The target was the cell division response regulator DivK from Desulfobacterales: MNNILIIEDESVTRTMYTGFIQKIAPKFQIYEAGNVLEGICLCFHKHPRLILLDMIMPAYSGKLLIDIIEEGIKNRIISFQPKIIVISAIETVEELTALTGRFSVTSVMPKPLPFDTLTEILKLHLKL

The starting design was a 69-residue minibinder: MNEEKIRFILKQFIKRNAKSEEEYKLFILFFESFMDFIDDTYDSDDDDEWDNIFEFLELVLNKIEKELQ

Backbone model:
């Protein structure tokens, strides 16, 4: 399936990401989630090839999604391997190293999102 | 039987942890989504698959509970 999942709690930001990605990857269906638990639901049902994930959200951190997906892959409950692009406003060397060391995390990007870099990552990993 | 056991566990988790109507609805949606995923993906006759499902569920619930604290 050609599905992309965007997980971001602020609706204006989420709409901007969707509009940008729809232009770059028009063959992909984009799903949106406003919180982490909704995002995990869409992972279960839509099997996204790529997830754009904001790490800092109210109630549940983006790390919860990464933990659940990776554990599901390790336990063979989840048979697909999404590529996760993490958006983070907090970058210590320790935090960055921990995120980039996750097998499901393809890239970590700052806010504001560098759209030129995102375009290159999308073209590479979605074979556009 | 295994599905009924999971549904009981999820129901008890929701009773214990949901603090608002919005959170209650979110947990219901999430857990129904989880059950649909399991039903679509796994054969109900395989005991080893059910052991993996219960182990994964336990990990998921523990992770969510830690976020609520």
């Amino acid at each position: 399936m050609n599905n992309i999942l965007i997980i971001e709690d602020e609706s204006v930001t989420r709409t901007m990401y969707t509009g940008f990605i729809q232009k770059i990857a028009p063959k992909f269906q984009i799903y949106e989630a406003g919180n982490v638990l909704e995002g995990i639901c869409l992972c279960f049902h839509k099997h996204p090839r790529l997830i754009l994930l904001d790490m800092i959200m109210p109630a549940y951190s983006g790390k919860l999604l990464i933990d659940i997906i990776e554990e599901g892959i390790k336990n063979r409950i989840i048979s697909f391997q999404p590529k996760i692009i993490v958006i983070s406003a907090i970058e210590t060397v320790e935090e960055l190293t921990a995120l980039t060391g996750r097998f499901s995390v393809t890239s970590v990007m700052p806010k504001p999102l560098p759209f030129d870099t995102l375009t290159e990552i999308l073209k590479l990993h979605l074979k556009l | 039987m295994n599905e009924e056991k999971i549904r009981f566990i999820l129901k008890q988790f929701i009773k214990r942890n949901a603090k608002s109507e919005e959170e209650y609805k979110l947990f219901i949606l999430f857990f129904e989504s989880f059950m649909d995923f399991i039903d679509d993906t796994y054969d109900s006759d395989d005991d080893d698959e059910w052991d993996n499902i219960f182990e994964f569920l336990e990990l998921v619930l523990n992770k969510i509970e830690k976020e609520l604290q």

The site was a largely helical face of DivK, with a hydrophobic patch formed by L37, I40, C41, F44, L64 and I68. Target H45, D67 and E71 offered polar groups, while loops supplied Y60, S61 and I77. The binder engaged this face through its second and third helices and the loop between them. All structures and binding effects described here were predicted by computation, and none was measured. Each variant was compared with its parent, the best design up to that point, and edited positions always belong to the binder.

The predicted interaction between the target and the L29V+F30W variant suffered. In helix 2, F30 had rested against target L37, I40, C41 and F44, but tryptophan kept only L37 and C41, while V29 lost a faint contact with C41. The larger ring probably fitted the patch less well, although the edits were not tested apart.

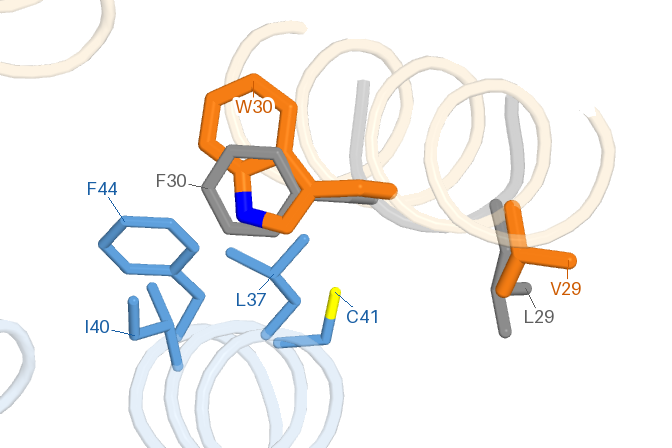
L29V+F30W beside target L37, I40, C41 and F44, with old side chains gray, new ones orange and target residues blue. Here and below, any dashes link polar atoms that lie close in one sampled model; some don't hold up in repeat predictions, and the text doesn't count them.

Introduced into the parent, L26D+F56Y produced a predicted gain in binding. In helix 3, tyrosine retained the ring's packing against target F44, E71, G72 and I77 and added a hydrogen bond to the backbone of I68. That bond plausibly outweighed the packing on target L37 given up by binder positions 26 and 64. This variant became the parent.

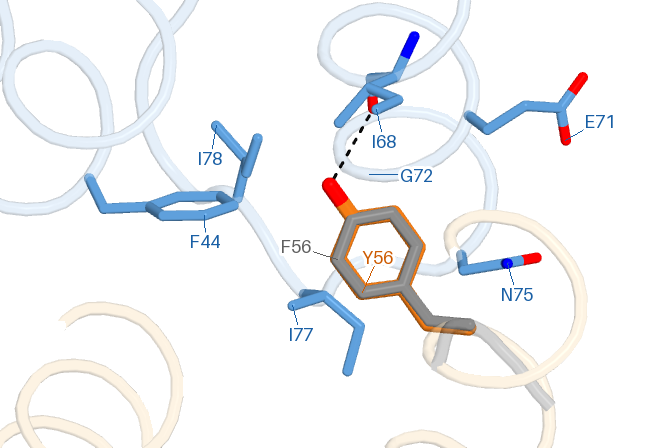
F56Y among target F44, I68, E71, G72 and I77.

Weaker binding was computed for S33A+N52A+I53V. In helix 2, alanine exchanged the serine's hydrogen bonding to target H45 for packing on F44 and H45, and binder D36 bonded to the histidine instead. Positions 52 and 53 remained marginal. Binder F30 also left target C41 and binder L59 left target E71, so the cost may have been spread across the interface.

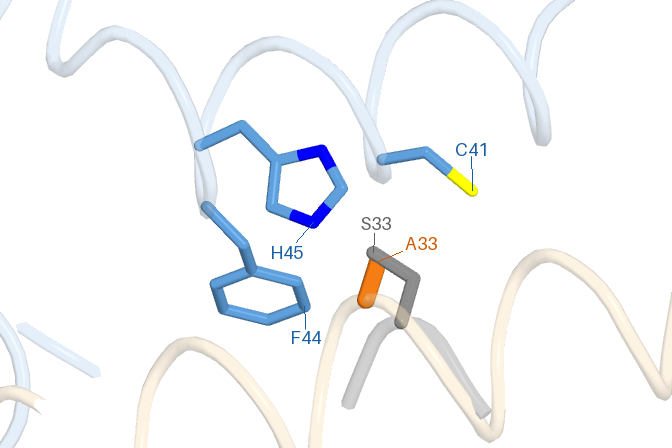
S33A beside target C41, F44 and H45.

With L29Q+F31K+Y42F included, the binder was expected to underperform the parent by a wide margin. No reliable binding arrangement emerged. Phenylalanine lacked the hydroxyl with which loop residue Y42 could bond to the backbone of target R76 and I77. F31 had made no lasting target contact, but a lysine there may have disturbed the binder's own core.

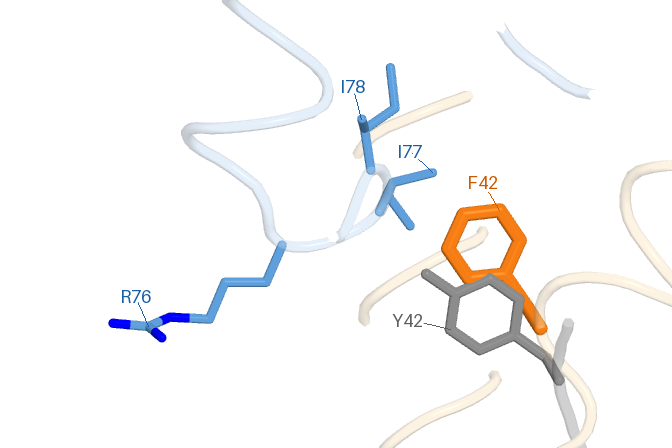
Y42F superposed beside target R76, I77 and I78.

The binder with L59F+V60A fell far short of the parent in predicted binding. It docked differently: F59 moved into the site that Y56 had occupied, among target F44, I68, E71, G72 and I77, and A60 met I40 instead of I68. Shrinking the valine beside a new ring may have encouraged helix 3 to reposition.

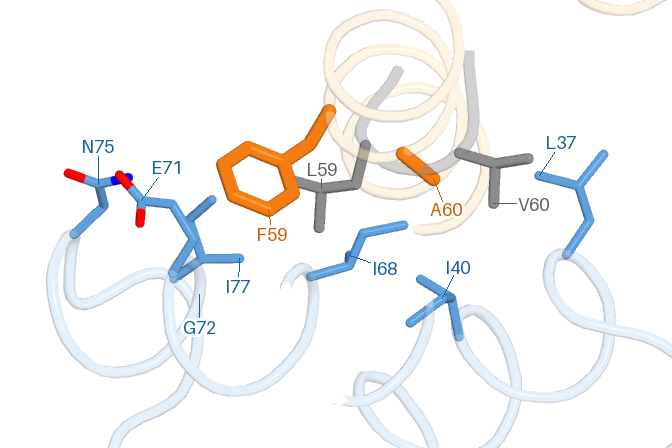
L59F+V60A in an overlay with target I40, I68, E71, G72 and I77.

Predicted affinity following K5R+F31K+I53V turned out much lower. The complex could not be modelled with confidence, although these positions had made little or no target contact. F31K was shared with the earlier unresolved variant, which strengthened, without proving, the suspicion that this phenylalanine supported the fold.

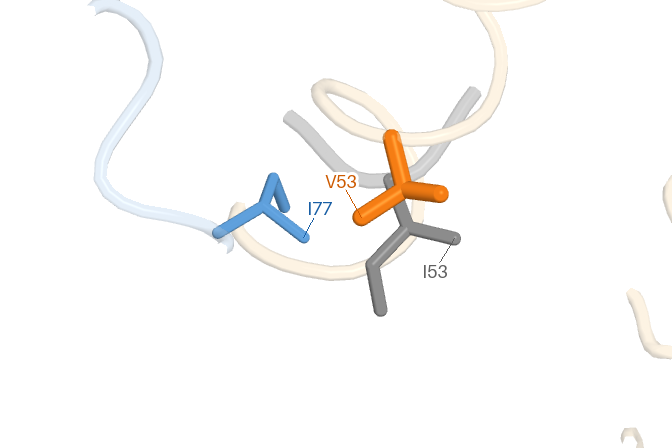
I53V superposed beside target I77.

The modelled interaction with the D36P+E55D+Y56W variant suffered severely. Tryptophan still lay against target F44, G72 and I77, but lost E71 and the bond to the I68 backbone. Binder S33 and E67 also lost hydrogen bonding to target H45 and S61, respectively. Positions 36 and 55 had been peripheral, yet proline could have distorted helix 2, so the larger ring was not the only suspect.

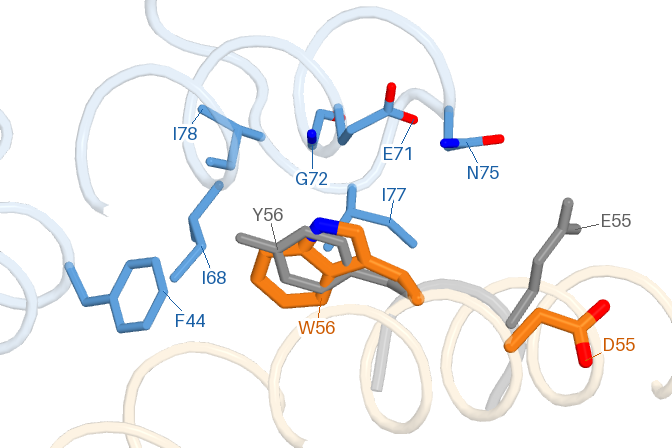
Y56W and E55D near target F44, I68, E71, G72 and I77.

Adding D36N+V60F to the parent produced a predicted loss in binding. N36 grazed target H45 as the aspartate had, while F60 extended from target I68 to F44. The contacts did not explain the loss, though a ring may have crowded a space suited to valine.

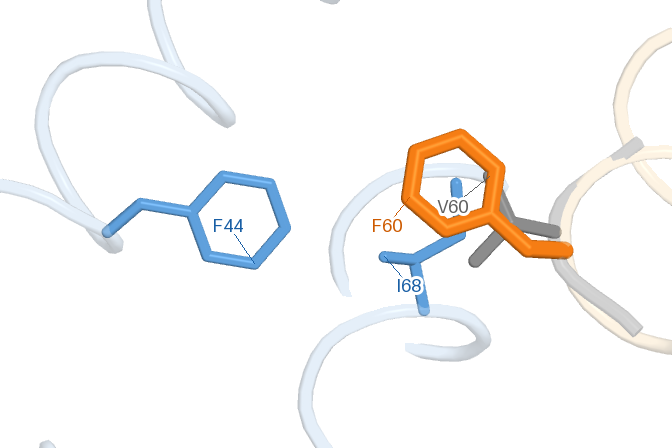
V60F beside target F44 and I68.

For L29G+Y56R, the computed binding was far weaker. No dependable complex was obtained. Arginine put a flexible, charged chain where tyrosine had combined ring packing with a backbone hydrogen bond, and glycine may also have loosened helix 2.

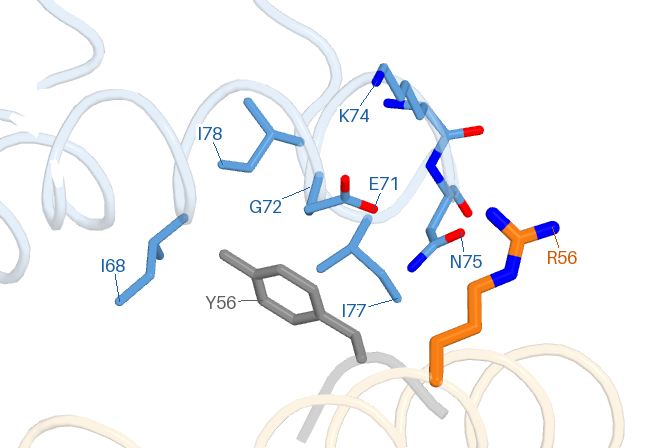
Y56R superposed among target I68, E71, G72 and I77.

With E23Q+S33A+L59F in place, the binder was expected to outbind the parent. F59, this time beside an intact V60, covered target D67 as well as E71. A33 packed against target C41 and H45 without the serine's hydrogen bonding, and Q23 brushed target Y60. Binder F37 gained target I78, while binder Y56 and I64 lost target F44 and Y60, respectively. Broader packing may have helped, but S33A and L59F had each appeared in a poorer variant, and no single edit could be credited. This variant became the parent.

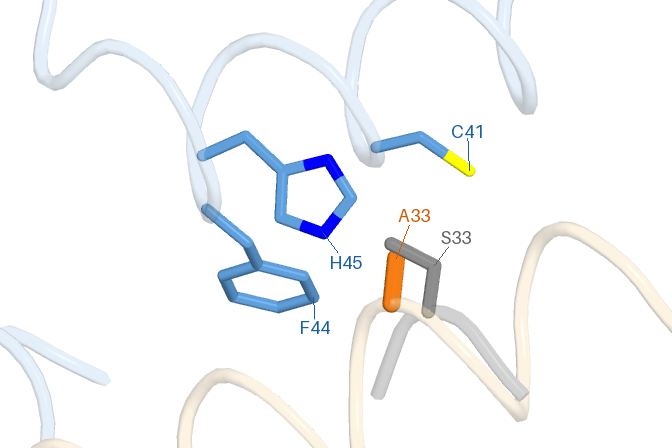
S33A against target C41, F44 and H45.

The binder with T41N+E49M+N52A roughly matched the parent in predicted binding. In this parent, N52 of helix 3 bonded to the backbone of target N75 and packed on I77; alanine kept only a trace of the latter contact. Neither N41 nor M49 engaged the target. The hydrogen bond therefore appeared dispensable.

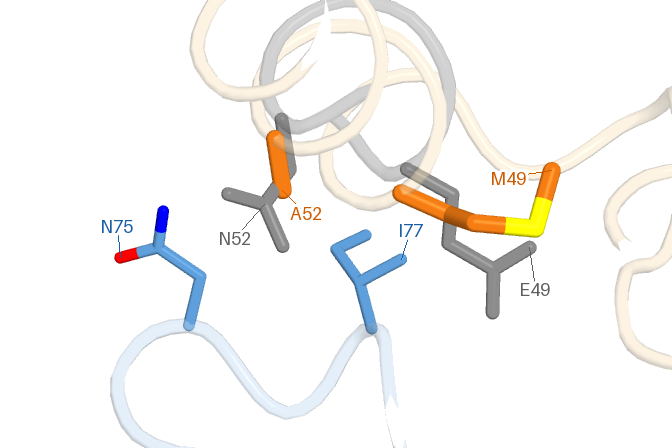
N52A and E49M near target N75 and I77.

Computed affinity following L29Q+I53V+E55D was essentially unchanged. Positions 29 and 53 still only skimmed target C41 and I77, and position 55 stayed clear. Binder Y42 lost its bond to the target I77 backbone at no evident cost. This tolerance suggested that the earlier losses involving these edits arose mainly from their companions.

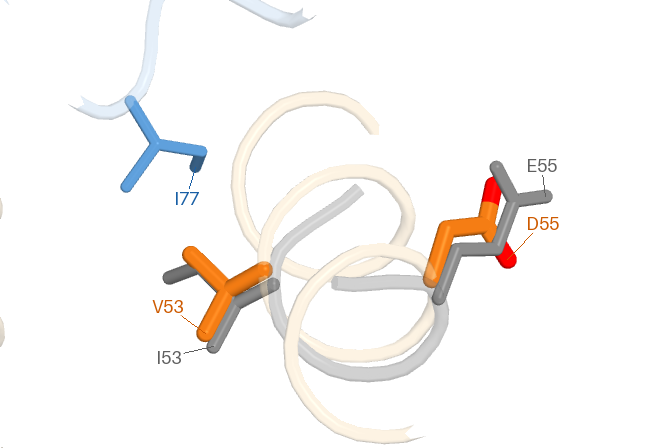
I53V and E55D near target I77.

The predicted interaction with the F30I+K63M+E67G variant suffered. Of the patch under F30, isoleucine reached only target I40. In helix 3, methionine gave up the salt bridge to target D67, and glycine gave up hydrogen bonding to target S61 and most packing around Y60 and L64. New contacts from binder F37 to target H47 and F80 evidently did not compensate.

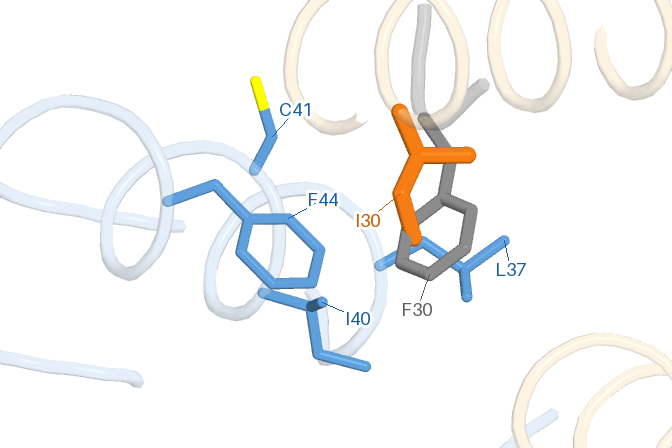
F30I beside target L37, I40, C41 and F44.

Introduced into the parent, Y42M+L68I produced no net change in predicted binding. Isoleucine packed on target Y60 as leucine had, whereas M42 no longer held target R76 or I77. The loop tyrosine thus seemed to contribute little, making Y42F an unlikely sole cause of the earlier collapse.

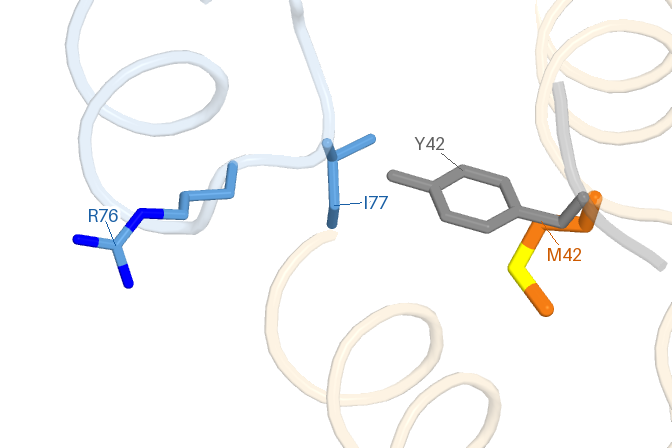
Y42M near target R76 and I77.

Much weaker binding was computed for D36T+V60D+E67W. The binder found no well-defined position on the target. Aspartate placed a charge where valine had met the hydrophobic target I68, and tryptophan removed the carboxylate suited to target S61. Either could have been costly, whereas position 36 had hardly engaged the target.

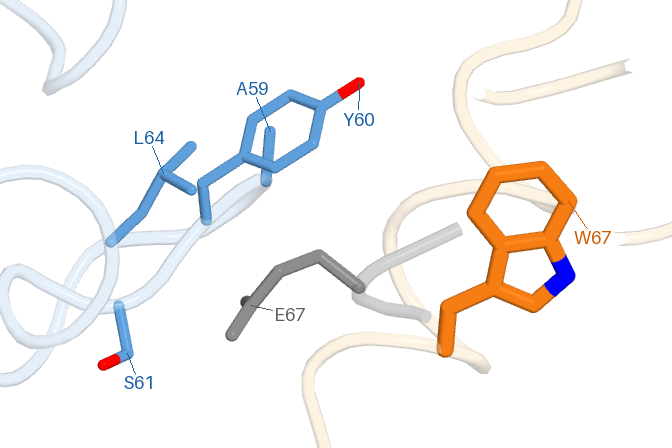
E67W superposed beside target A59, Y60, S61 and L64.

Carrying I53A+K63M, the binder was expected to underperform the parent markedly. A53 lost its slight contact with target I77, and M63 packed on target D67 and I68 without a salt bridge. The binder shifted, drawing F30 away from target I40 and F44. The lysine may have fixed the alignment, despite lying near the like-charged target K63, or I53 may have supported the fold.

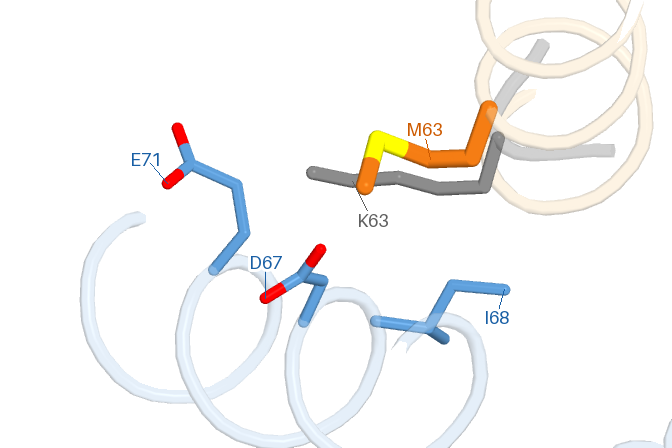
K63M in an overlay with target D67, I68 and E71.

The binder with V60F+E67R trailed far behind the parent in predicted binding. F60 remained on target I68. Arginine kept target Y60 and bonded to the A59 backbone, but lost S61 and L64. Since V60F had accompanied a milder loss on the previous parent, the charge reversal probably added to the damage: arginine cannot accept hydrogen bonds as glutamate does.

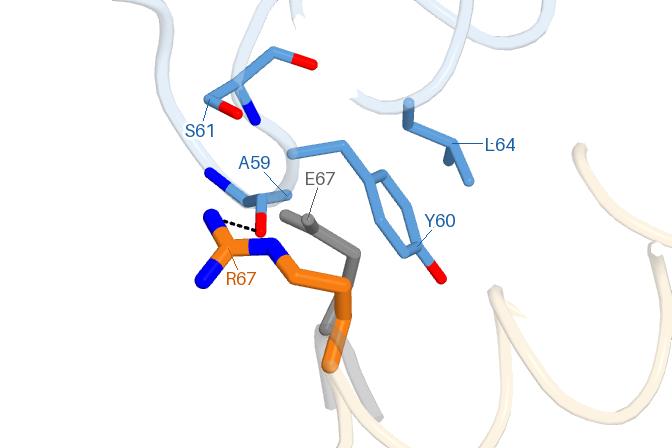
E67R beside target A59, Y60, S61 and L64.

Modelled affinity following I53V+I64R+L68M turned out far lower. No trustworthy docking was found. At the end of helix 3, binder I64 had packed on target L64 and binder L68 on target Y60. With I53V already tolerated and methionine still hydrophobic, a charge facing the target leucine was the likeliest cause.

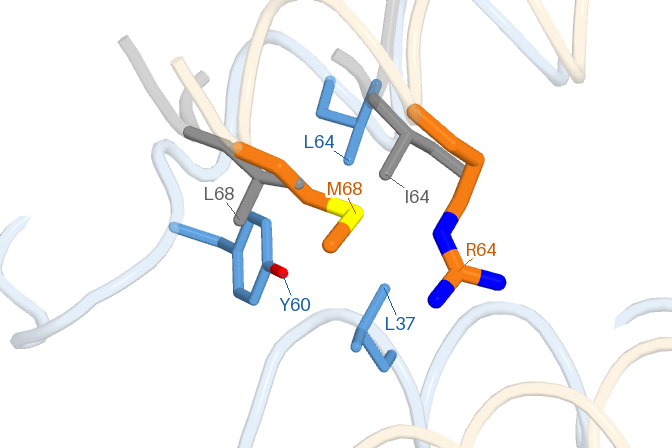
I64R and L68M near target L37, Y60 and L64.

The predicted interaction with the F30D+K63V variant suffered heavily. The binder adopted another orientation, with D30 off the hydrophobic patch and beside target A59 and Y60, and V63 against target I68 and E71. Aspartate was poorly suited to burial and valine could not pair with target D67, so both edits may have contributed.

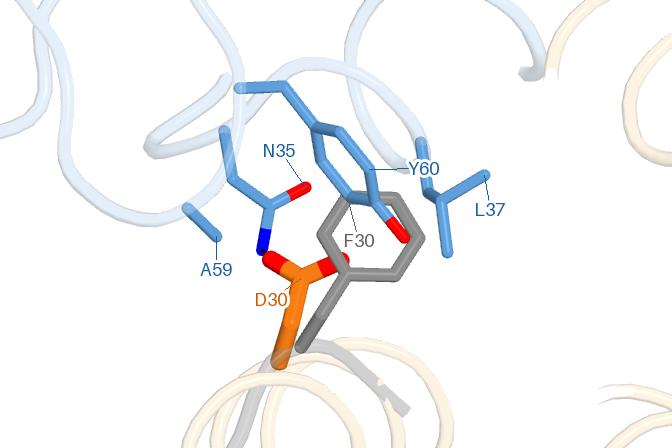
F30D in an overlay with target N35, L37, A59 and Y60.

The best design overall carried E23Q+L26D+S33A+F56Y+L59F. It was predicted to bind far better than the starting design, through a confidently modelled interface.

Its sequence was: MNEEKIRFILKQFIKRNAKSEEQYKDFILFFEAFMDFIDDTYDSDDDDEWDNIFEYLEFVLNKIEKELQ

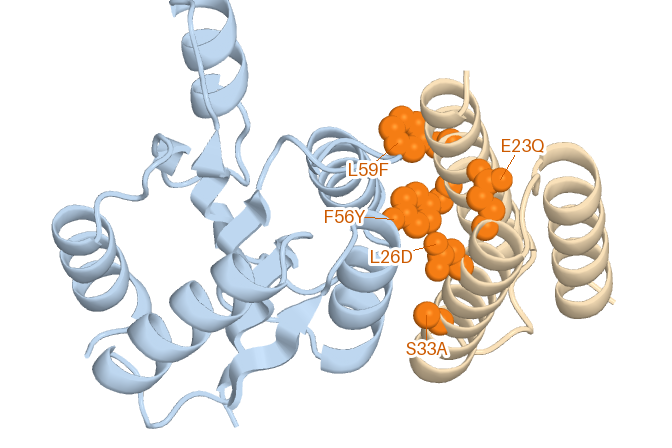
The final complex, with the target pale blue, the binder pale orange and side chains differing from the start as orange spheres.

Taken together, the predictions favored a hydrophobic center with specific polar contacts around it, although combined edits left individual contributions uncertain. In binder helix 2, they favored phenylalanine at 30 over target L37, I40, C41 and F44, flanked by F27, F34 and F37, with small A33 against target C41 and H45. In helix 3, they favored Y56 bonded to the target I68 backbone, F59 across target D67 and E71, and compact V60 on target I68. Further along, they favored lysine at 63 to pair with target D67, aliphatic side chains at 64 and 68 against target L64 and Y60, and glutamate at 67 for target S61. Binder positions 42 and 52 tolerated losing their hydrogen bonds. The changes to avoid, as judged by the predicted losses, were charges at binder positions 30, 31, 56, 60 and 64, larger rings at 30, 56 and 60, proline or glycine within the binding helices, and removal of K63 or E67.